# Reviewing a nanobody against an Aeribacillus YpoC-like protein

The starting design is a nanobody modelled with all three CDR loops against a YpoC-like domain-containing protein from Aeribacillus.

Target: MFHLPEQFQNTAFFDEESVYLHPTDFFYYDLQYLAGMVDTRPWEASEQFLPKLFKQWKEIQTEIQRTITKPFKTDRQNMMTGICLYIQLLYWLNEKPVHSLHLDEIKKLDIAPVNIEDRLTFILKKPTQYHAYIQLNELFTETEKLFYKHQAIKKAKQKGASKNSG

Starting nanobody: QVQLVESGGGVVQPGRSLRLSCAASGFTYNLGDNGWYRQAPGKQRELVASILIVIDDTNYADSVKGRFTISRDNSKNTMYLQMNSLKPEDTAVYYCAKESFTPRGEYIYWGQGTQVTVSS

Co-folded model of the target and the binder:
């Protein structure tokens, strides 16, 4: 149970300092797992859960494109949402919960796009620049390709192991 | 609950140093900027230093560049402001702030503030 943020605590209508996490909160499963509150572990069932994240990115991408201000600034809220989704995707691809947002930990992930450290740094420094959005979309595209490549490798190993035992 | 507790303020002579700490509690992942702000009597609150902890990207107000250093220790969930070569114009209440980003919007959590007084 999380307490209400401080900006809500001063209202005359709040007498409760705590709220539950909502399923739409960033890192919902990861935070609940780390707190011992729920046993759903999407990173252990990546073939079921990662396609849902790719679908979520398409929805966020549509909203980013709809809300671009001219000339060529992206909405900060939507970009930050996309960045959180991407970090979650990258950890889950590596069968790990999100346990750190620090780039020193992210760069240790075995399955990642080339130059992930520099590319995420670029996006995070000025997320409302149009080129940050382009880079983020490239990361999503490349990571989706990595996911299906690794799924194919897993299927080939399972087929080989079944043939050898059989 | 996210709570921020500052410490390390006090009264010092010009030219001396102080180190402020901001300890955070609660469950939050933070993609936004964290920072130190200060407010002198009769003045508006102003940014002193900020850090984007995901990549350790720091920024400083011109008035403190070269004298102040912001840093963090993730293992203790603590942010620091090292203030060297203090001047009387640095006298203010110093606040730490954490920008917490959620799907519903941005929240800024503020500490209660710690007084720094630089005088002979």

In CDR1, Y29 and L31 cover a hydrophobic patch that includes target F27, M80, I83 and L101. In CDR2, V54 forms a backbone hydrogen bond with target L103, while L52 and I55 lean on target L124. CDR3 sets F101 against target M80 and supplies salt bridges, from E99 and E106 to target R76 and from R104 to target D25.

Every structure and binding outcome here is computed, not measured. Numbering is sequential along each chain rather than by an antibody scheme, and residues belong to the nanobody unless marked as the target's.

## Y to L at position 29, S to Y at position 100

Predicted binding is stronger with these replacements, and both are kept. L29 gives up the tyrosine's hydrogen bond to the target V98 backbone, but retains its hydrophobic partners and adds target S100 as the pose shifts. Position 100 has no steady contact either way. Leucine may fit the patch better, though its effect is not isolated.

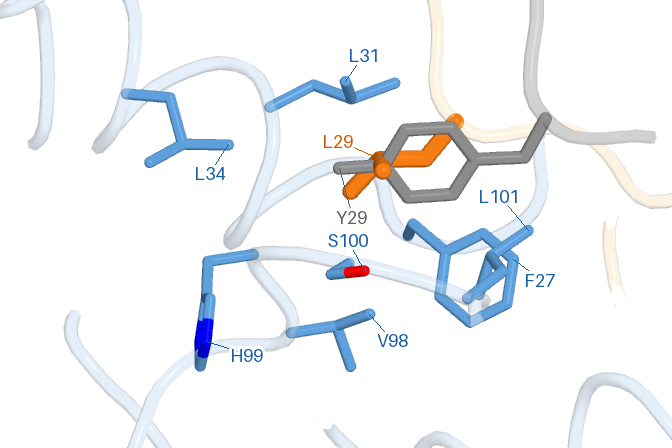
Y to L at position 29, old side chain gray and new orange, with target residues including F27, V98 and L101 in blue. Throughout, dashed lines are the polar contacts of just the one model drawn; the text counts only contacts that most of the models share.

## E to F at position 106, Y to R at position 107

The calculation strongly disfavors this variant and cannot place it confidently. Phenylalanine cannot reproduce the E106 salt bridge to target R76, whereas Y107 had only grazed target S18. The lost charge pair is a plausible cause, but either replacement could contribute.

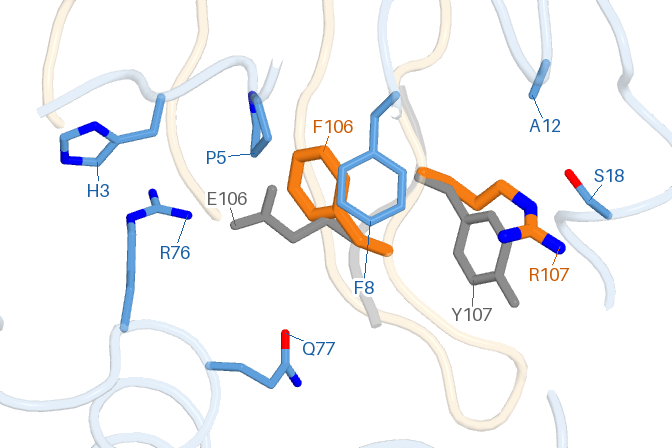
E to F at position 106 and Y to R at position 107, overlaid on the earlier pose near target S18 and R76.

## N to I at position 30, V to M at position 54

Predicted binding is essentially unchanged, and neither replacement is kept. Position 30 still just brushes target L101. M54 preserves the valine's contacts and reaches target I87, but the pose shifts and nanobody L31 loses target L101, so gains and losses may cancel.

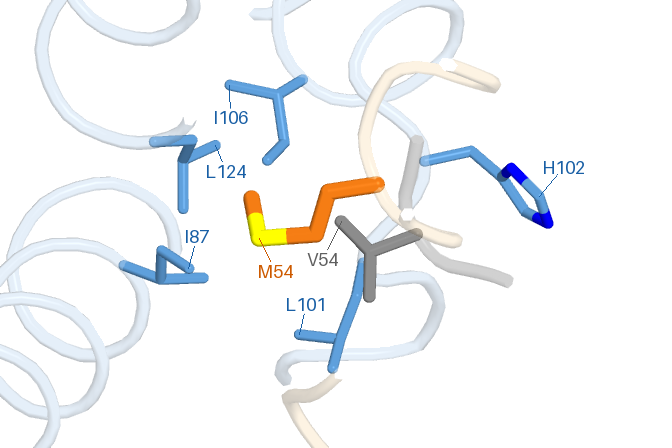
V to M at position 54, with target I87, L101 and L124.

## V to A at position 54

Alanine improves predicted binding and is carried forward. It keeps the backbone hydrogen bond to target L103 while shedding the valine's packing against target L101 and L124. Lost packing does not explain a gain, though a smaller side chain may let the backbones meet more comfortably.

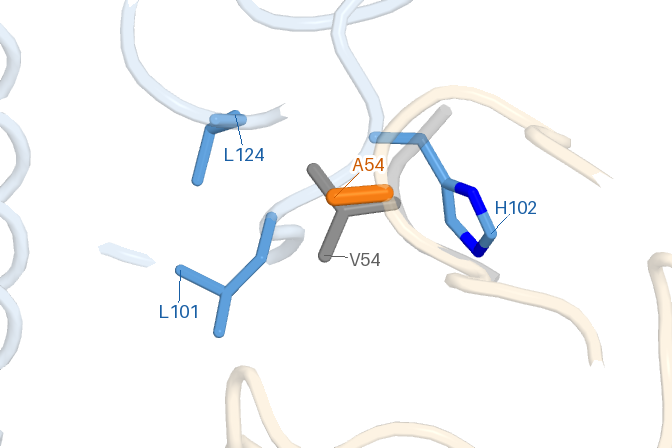
V to A at position 54, with target L101, H102 and L124.

## N to M at position 34, E to S at position 106

Predicted binding is much weaker, and the variant is dropped. No reliable pose emerges. N34 had no steady partner, while E106 lay against target P5 and paired with target R76. Suspicion again falls on removing the glutamate, although this replacement also comes with another.

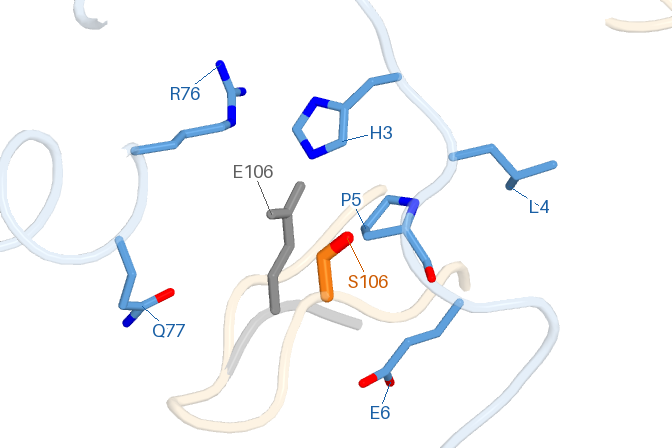
E to S at position 106, overlaid on the earlier pose near target P5 and R76.

## N to M at position 34, L to I at position 52

This pair is favored by the calculation and joins the best design so far. Position 52 trades target L124 for target K125. In the shifted pose, T28 meets target L31, L29 reaches target L34, and D33 forms a salt bridge with target R76. M34 has no steady contact, and the credit cannot be divided. Its acceptance here does point to S106 as the previous variant's problem.

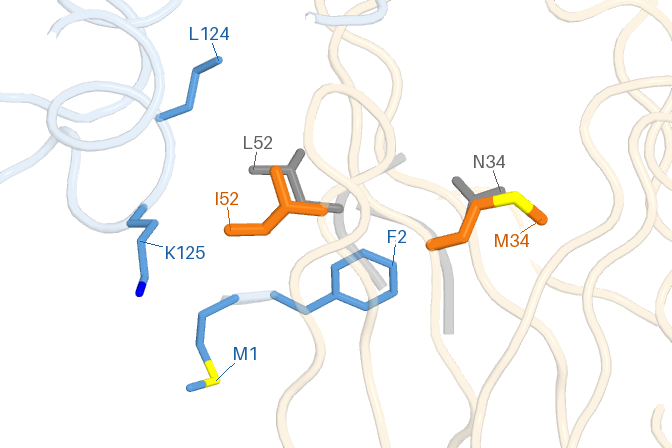
L to I at position 52 and N to M at position 34, with target M1, F2, L124 and K125.

## L to S at position 29

Predicted binding is sharply reduced, so leucine stays. L29 spans target F27, L31, L34 and the target loop from V98 to L101, whereas serine only skims target F27 and L101. This lone replacement suggests that the patch needs nonpolar bulk, which a small polar side chain cannot supply.

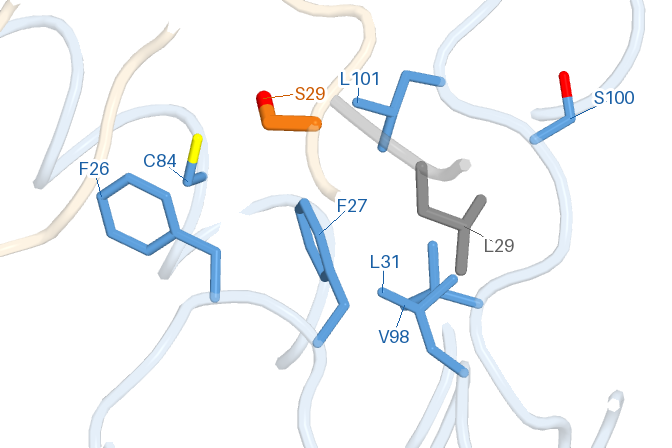
L to S at position 29, with target F27, L31, V98 and L101.

## D to E at position 56

The calculation shows no real preference, and aspartate is retained. Both acids rest against target H102 and hydrogen-bond to it, so the extra length appears to add nothing useful.

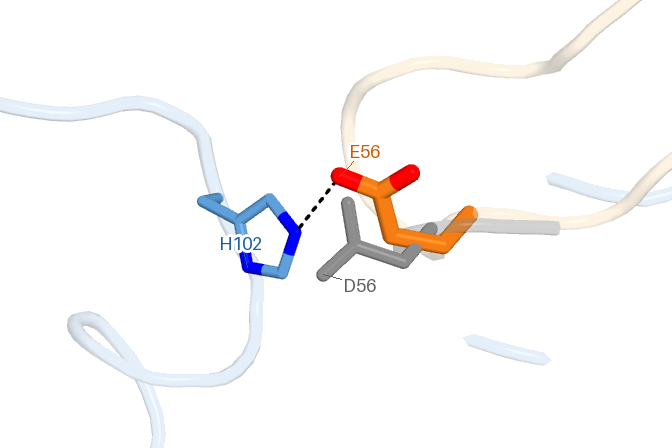
D to E at position 56, with target H102.

## L to S at position 31, I to V at position 108

Predicted binding is far weaker, and both replacements are discarded. The variant has no dependable pose. L31 had covered target M80, I83, C84, I87 and L101, while I108 scarcely reached target L4. Losing the leucine's hydrophobic packing is the likelier cause.

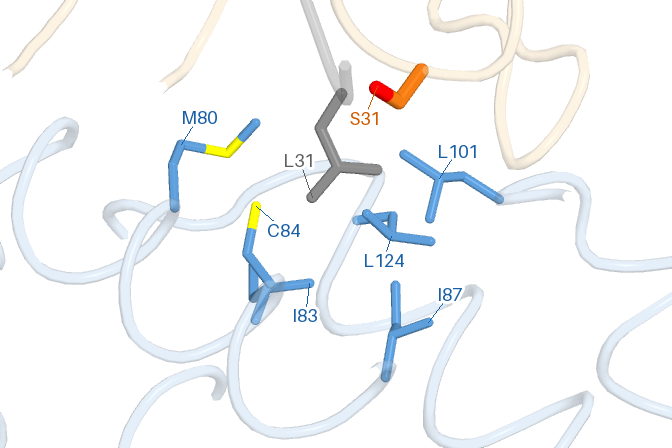
L to S at position 31, overlaid on the earlier pose near target M80, I83, C84 and I87.

## I to E at position 52, Y to M at position 107

This variant is heavily disfavored and set aside, with its placement uncertain. I52 had rested on target K125, and Y107 had only a glancing contact with target F8. Glutamate might seem a natural partner for lysine, but the site may instead reward packing along the lysine's hydrocarbon stem. An effect of M107 cannot be excluded.

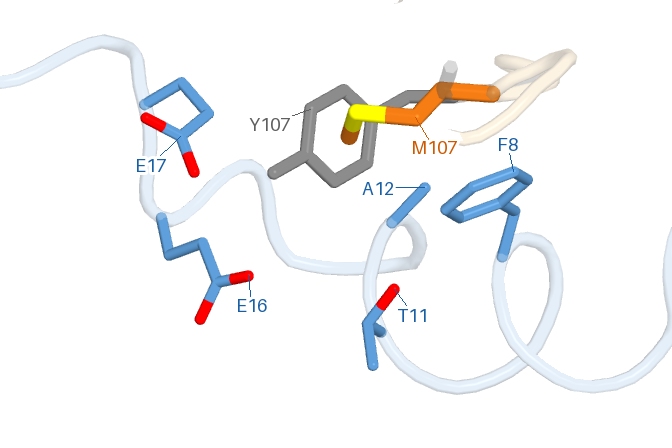
Y to M at position 107, overlaid on the earlier pose near target F8, T11 and A12.

## L to S at position 29, N to I at position 30

Predicted binding falls far below that of the best design so far. S29 and I30 both merely brush target L101, and nanobody L31 loses target I87 and L101. A hydrophobic neighbor apparently cannot stand in for L29.

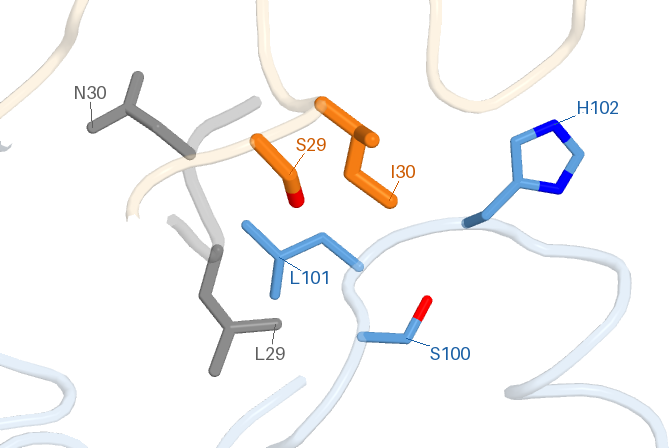
L to S at position 29 and N to I at position 30, with the earlier binder overlaid on the new pose near target S100, L101 and H102.

## L to W at position 31, M to L at position 34

These replacements greatly reduce predicted binding and are not kept. W31 holds target M80, C84 and L101 but loses target I83 and I87. The pose shifts, L29 loses some packing, and D33 parts from target R76. Position 34 still has no steady contact, so an oversized tryptophan is the more likely explanation.

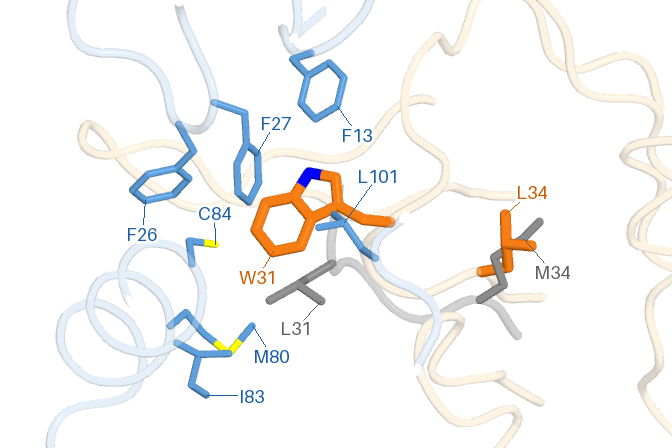
L to W at position 31 and M to L at position 34, with target M80, I83, C84 and L101.

## L to S at position 29, M to S at position 34

Predicted binding is much weaker than for the best design so far. The leucine's broad packing dwindles to faint contact with target L31 and L101, and S34, like M34, has no steady partner. S29 caused a large loss alone, so this says little about position 34.

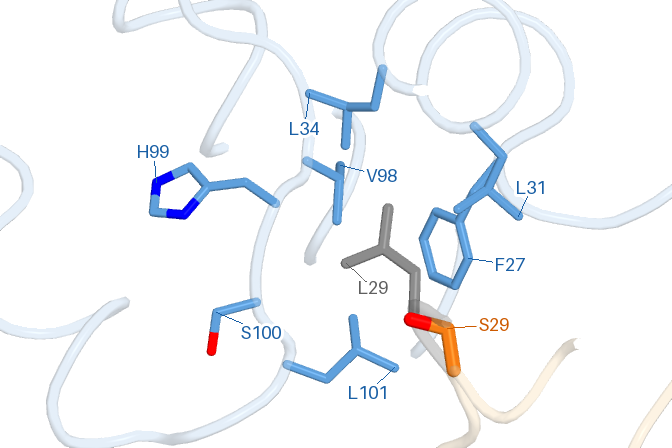
L to S at position 29, with target F27, L31, L34 and L101.

## D to T at position 56, K to F at position 98

The calculation disfavors this pair, and it is dropped. T56 keeps a hydrogen bond to target H102 but no longer packs against it, while position 98 has no steady contact either way. The pose shifts, adding CDR3 contacts but costing CDR1 those with target L31 (from T28), L34 and R76. That exchange may account for the loss.

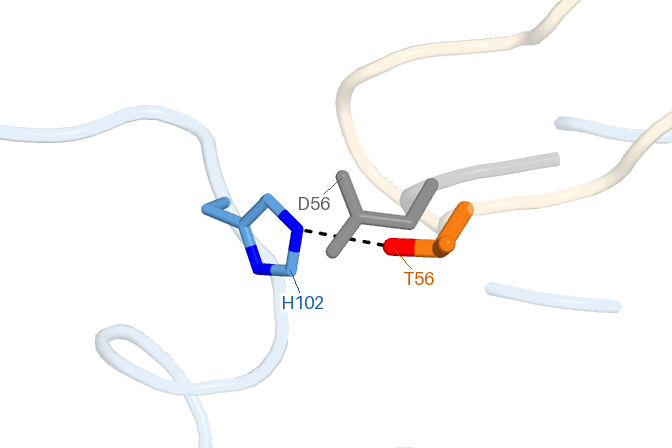
D to T at position 56, with target H102.

## I to L at position 52, D to G at position 56

Predicted binding is reduced, so I52 and D56 remain. L52 leaves target K125 and hardly reaches target L124, while glycine has no side chain to engage target H102. The D33 salt bridge also disappears as the pose shifts. Either replacement could be responsible.

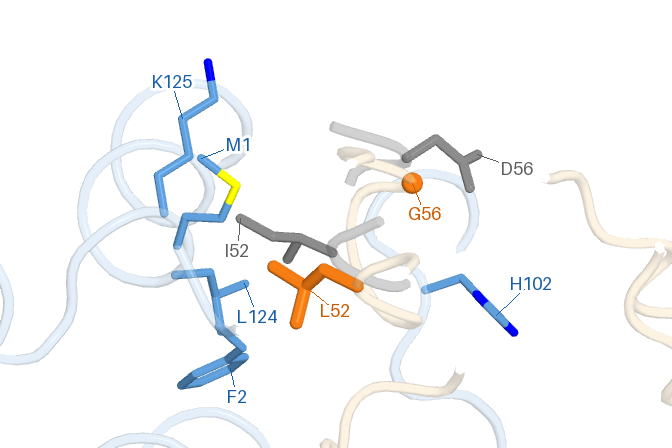
I to L at position 52 and D to G at position 56, with target H102, L124 and K125.

## D to E at position 33, Y to P at position 107

This variant is strongly disfavored and discarded. E33 keeps the negative charge yet loses the salt bridge to target R76, and P107 loses a marginal contact with target F8. The longer acid may be poorly positioned, or proline may distort CDR3.

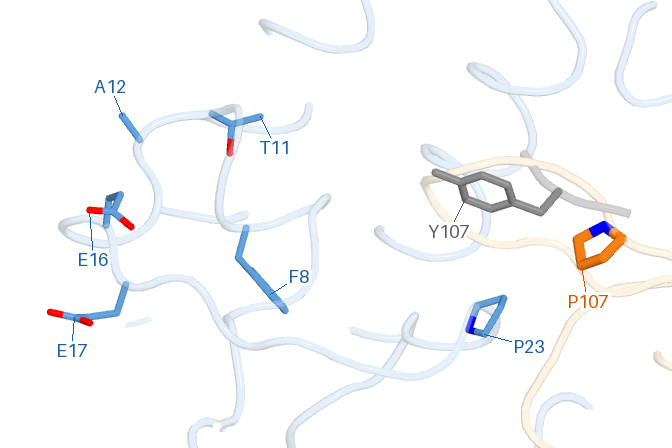
Y to P at position 107, with target F8, T11 and A12.

## Y to R at position 109

Predicted binding stays about level, and tyrosine is retained. Y109 has no steady contact, and arginine only grazes target E16. As the pose shifts, nanobody F27 picks up contacts with target L31 and L34 that T28 and L29 lose, perhaps an even exchange.

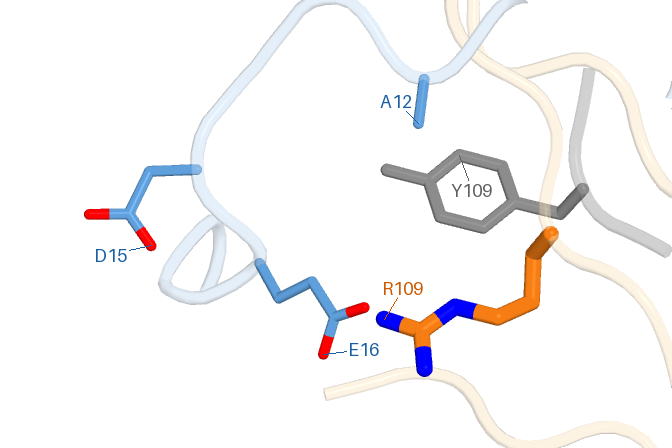
Y to R at position 109, with target A12, D15 and E16.

## The final design and what the target wants

The best design overall carries Y to L at position 29, N to M at position 34, L to I at position 52, V to A at position 54 and S to Y at position 100. Its predicted binding is far stronger than the starting design's, and its interface is confidently modelled.

Final nanobody: QVQLVESGGGVVQPGRSLRLSCAASGFTLNLGDMGWYRQAPGKQRELVASIIIAIDDTNYADSVKGRFTISRDNSKNTMYLQMNSLKPEDTAVYYCAKEYFTPRGEYIYWGQGTQVTVSS

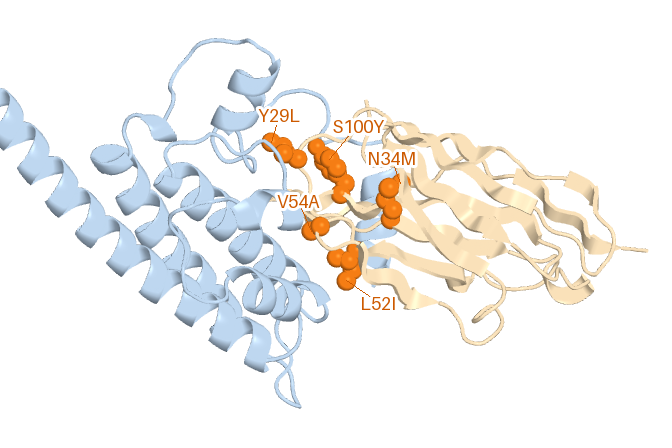
The final complex, with the target pale blue, the nanobody pale orange and the side chains that differ from the start as orange spheres.

The predictions favor leucines at positions 29 and 31, covering the hydrophobic surface around target F27, M80, I83 and L101. Avoid serine at 29. Serine and tryptophan at 31 also look unfavorable, though both were tested only in pairs.

In CDR2, they favor a small alanine at 54, with its backbone bonded to target L103. The preferred design also has isoleucines at 52 and 55 against target K125, D57 paired with that lysine, and an acid of either length at 56 beside target H102.

Elsewhere, the favored pose pairs D33 and E99 with target R76 and R104 with target D25, while F101 packs against target M80. Of these nanobody residues only D33 was varied, and never alone. E106 is not among the final contacts, but both variants that removed it lost heavily in predicted binding, as did every pair that replaced Y107, so the predictions favor leaving both in place.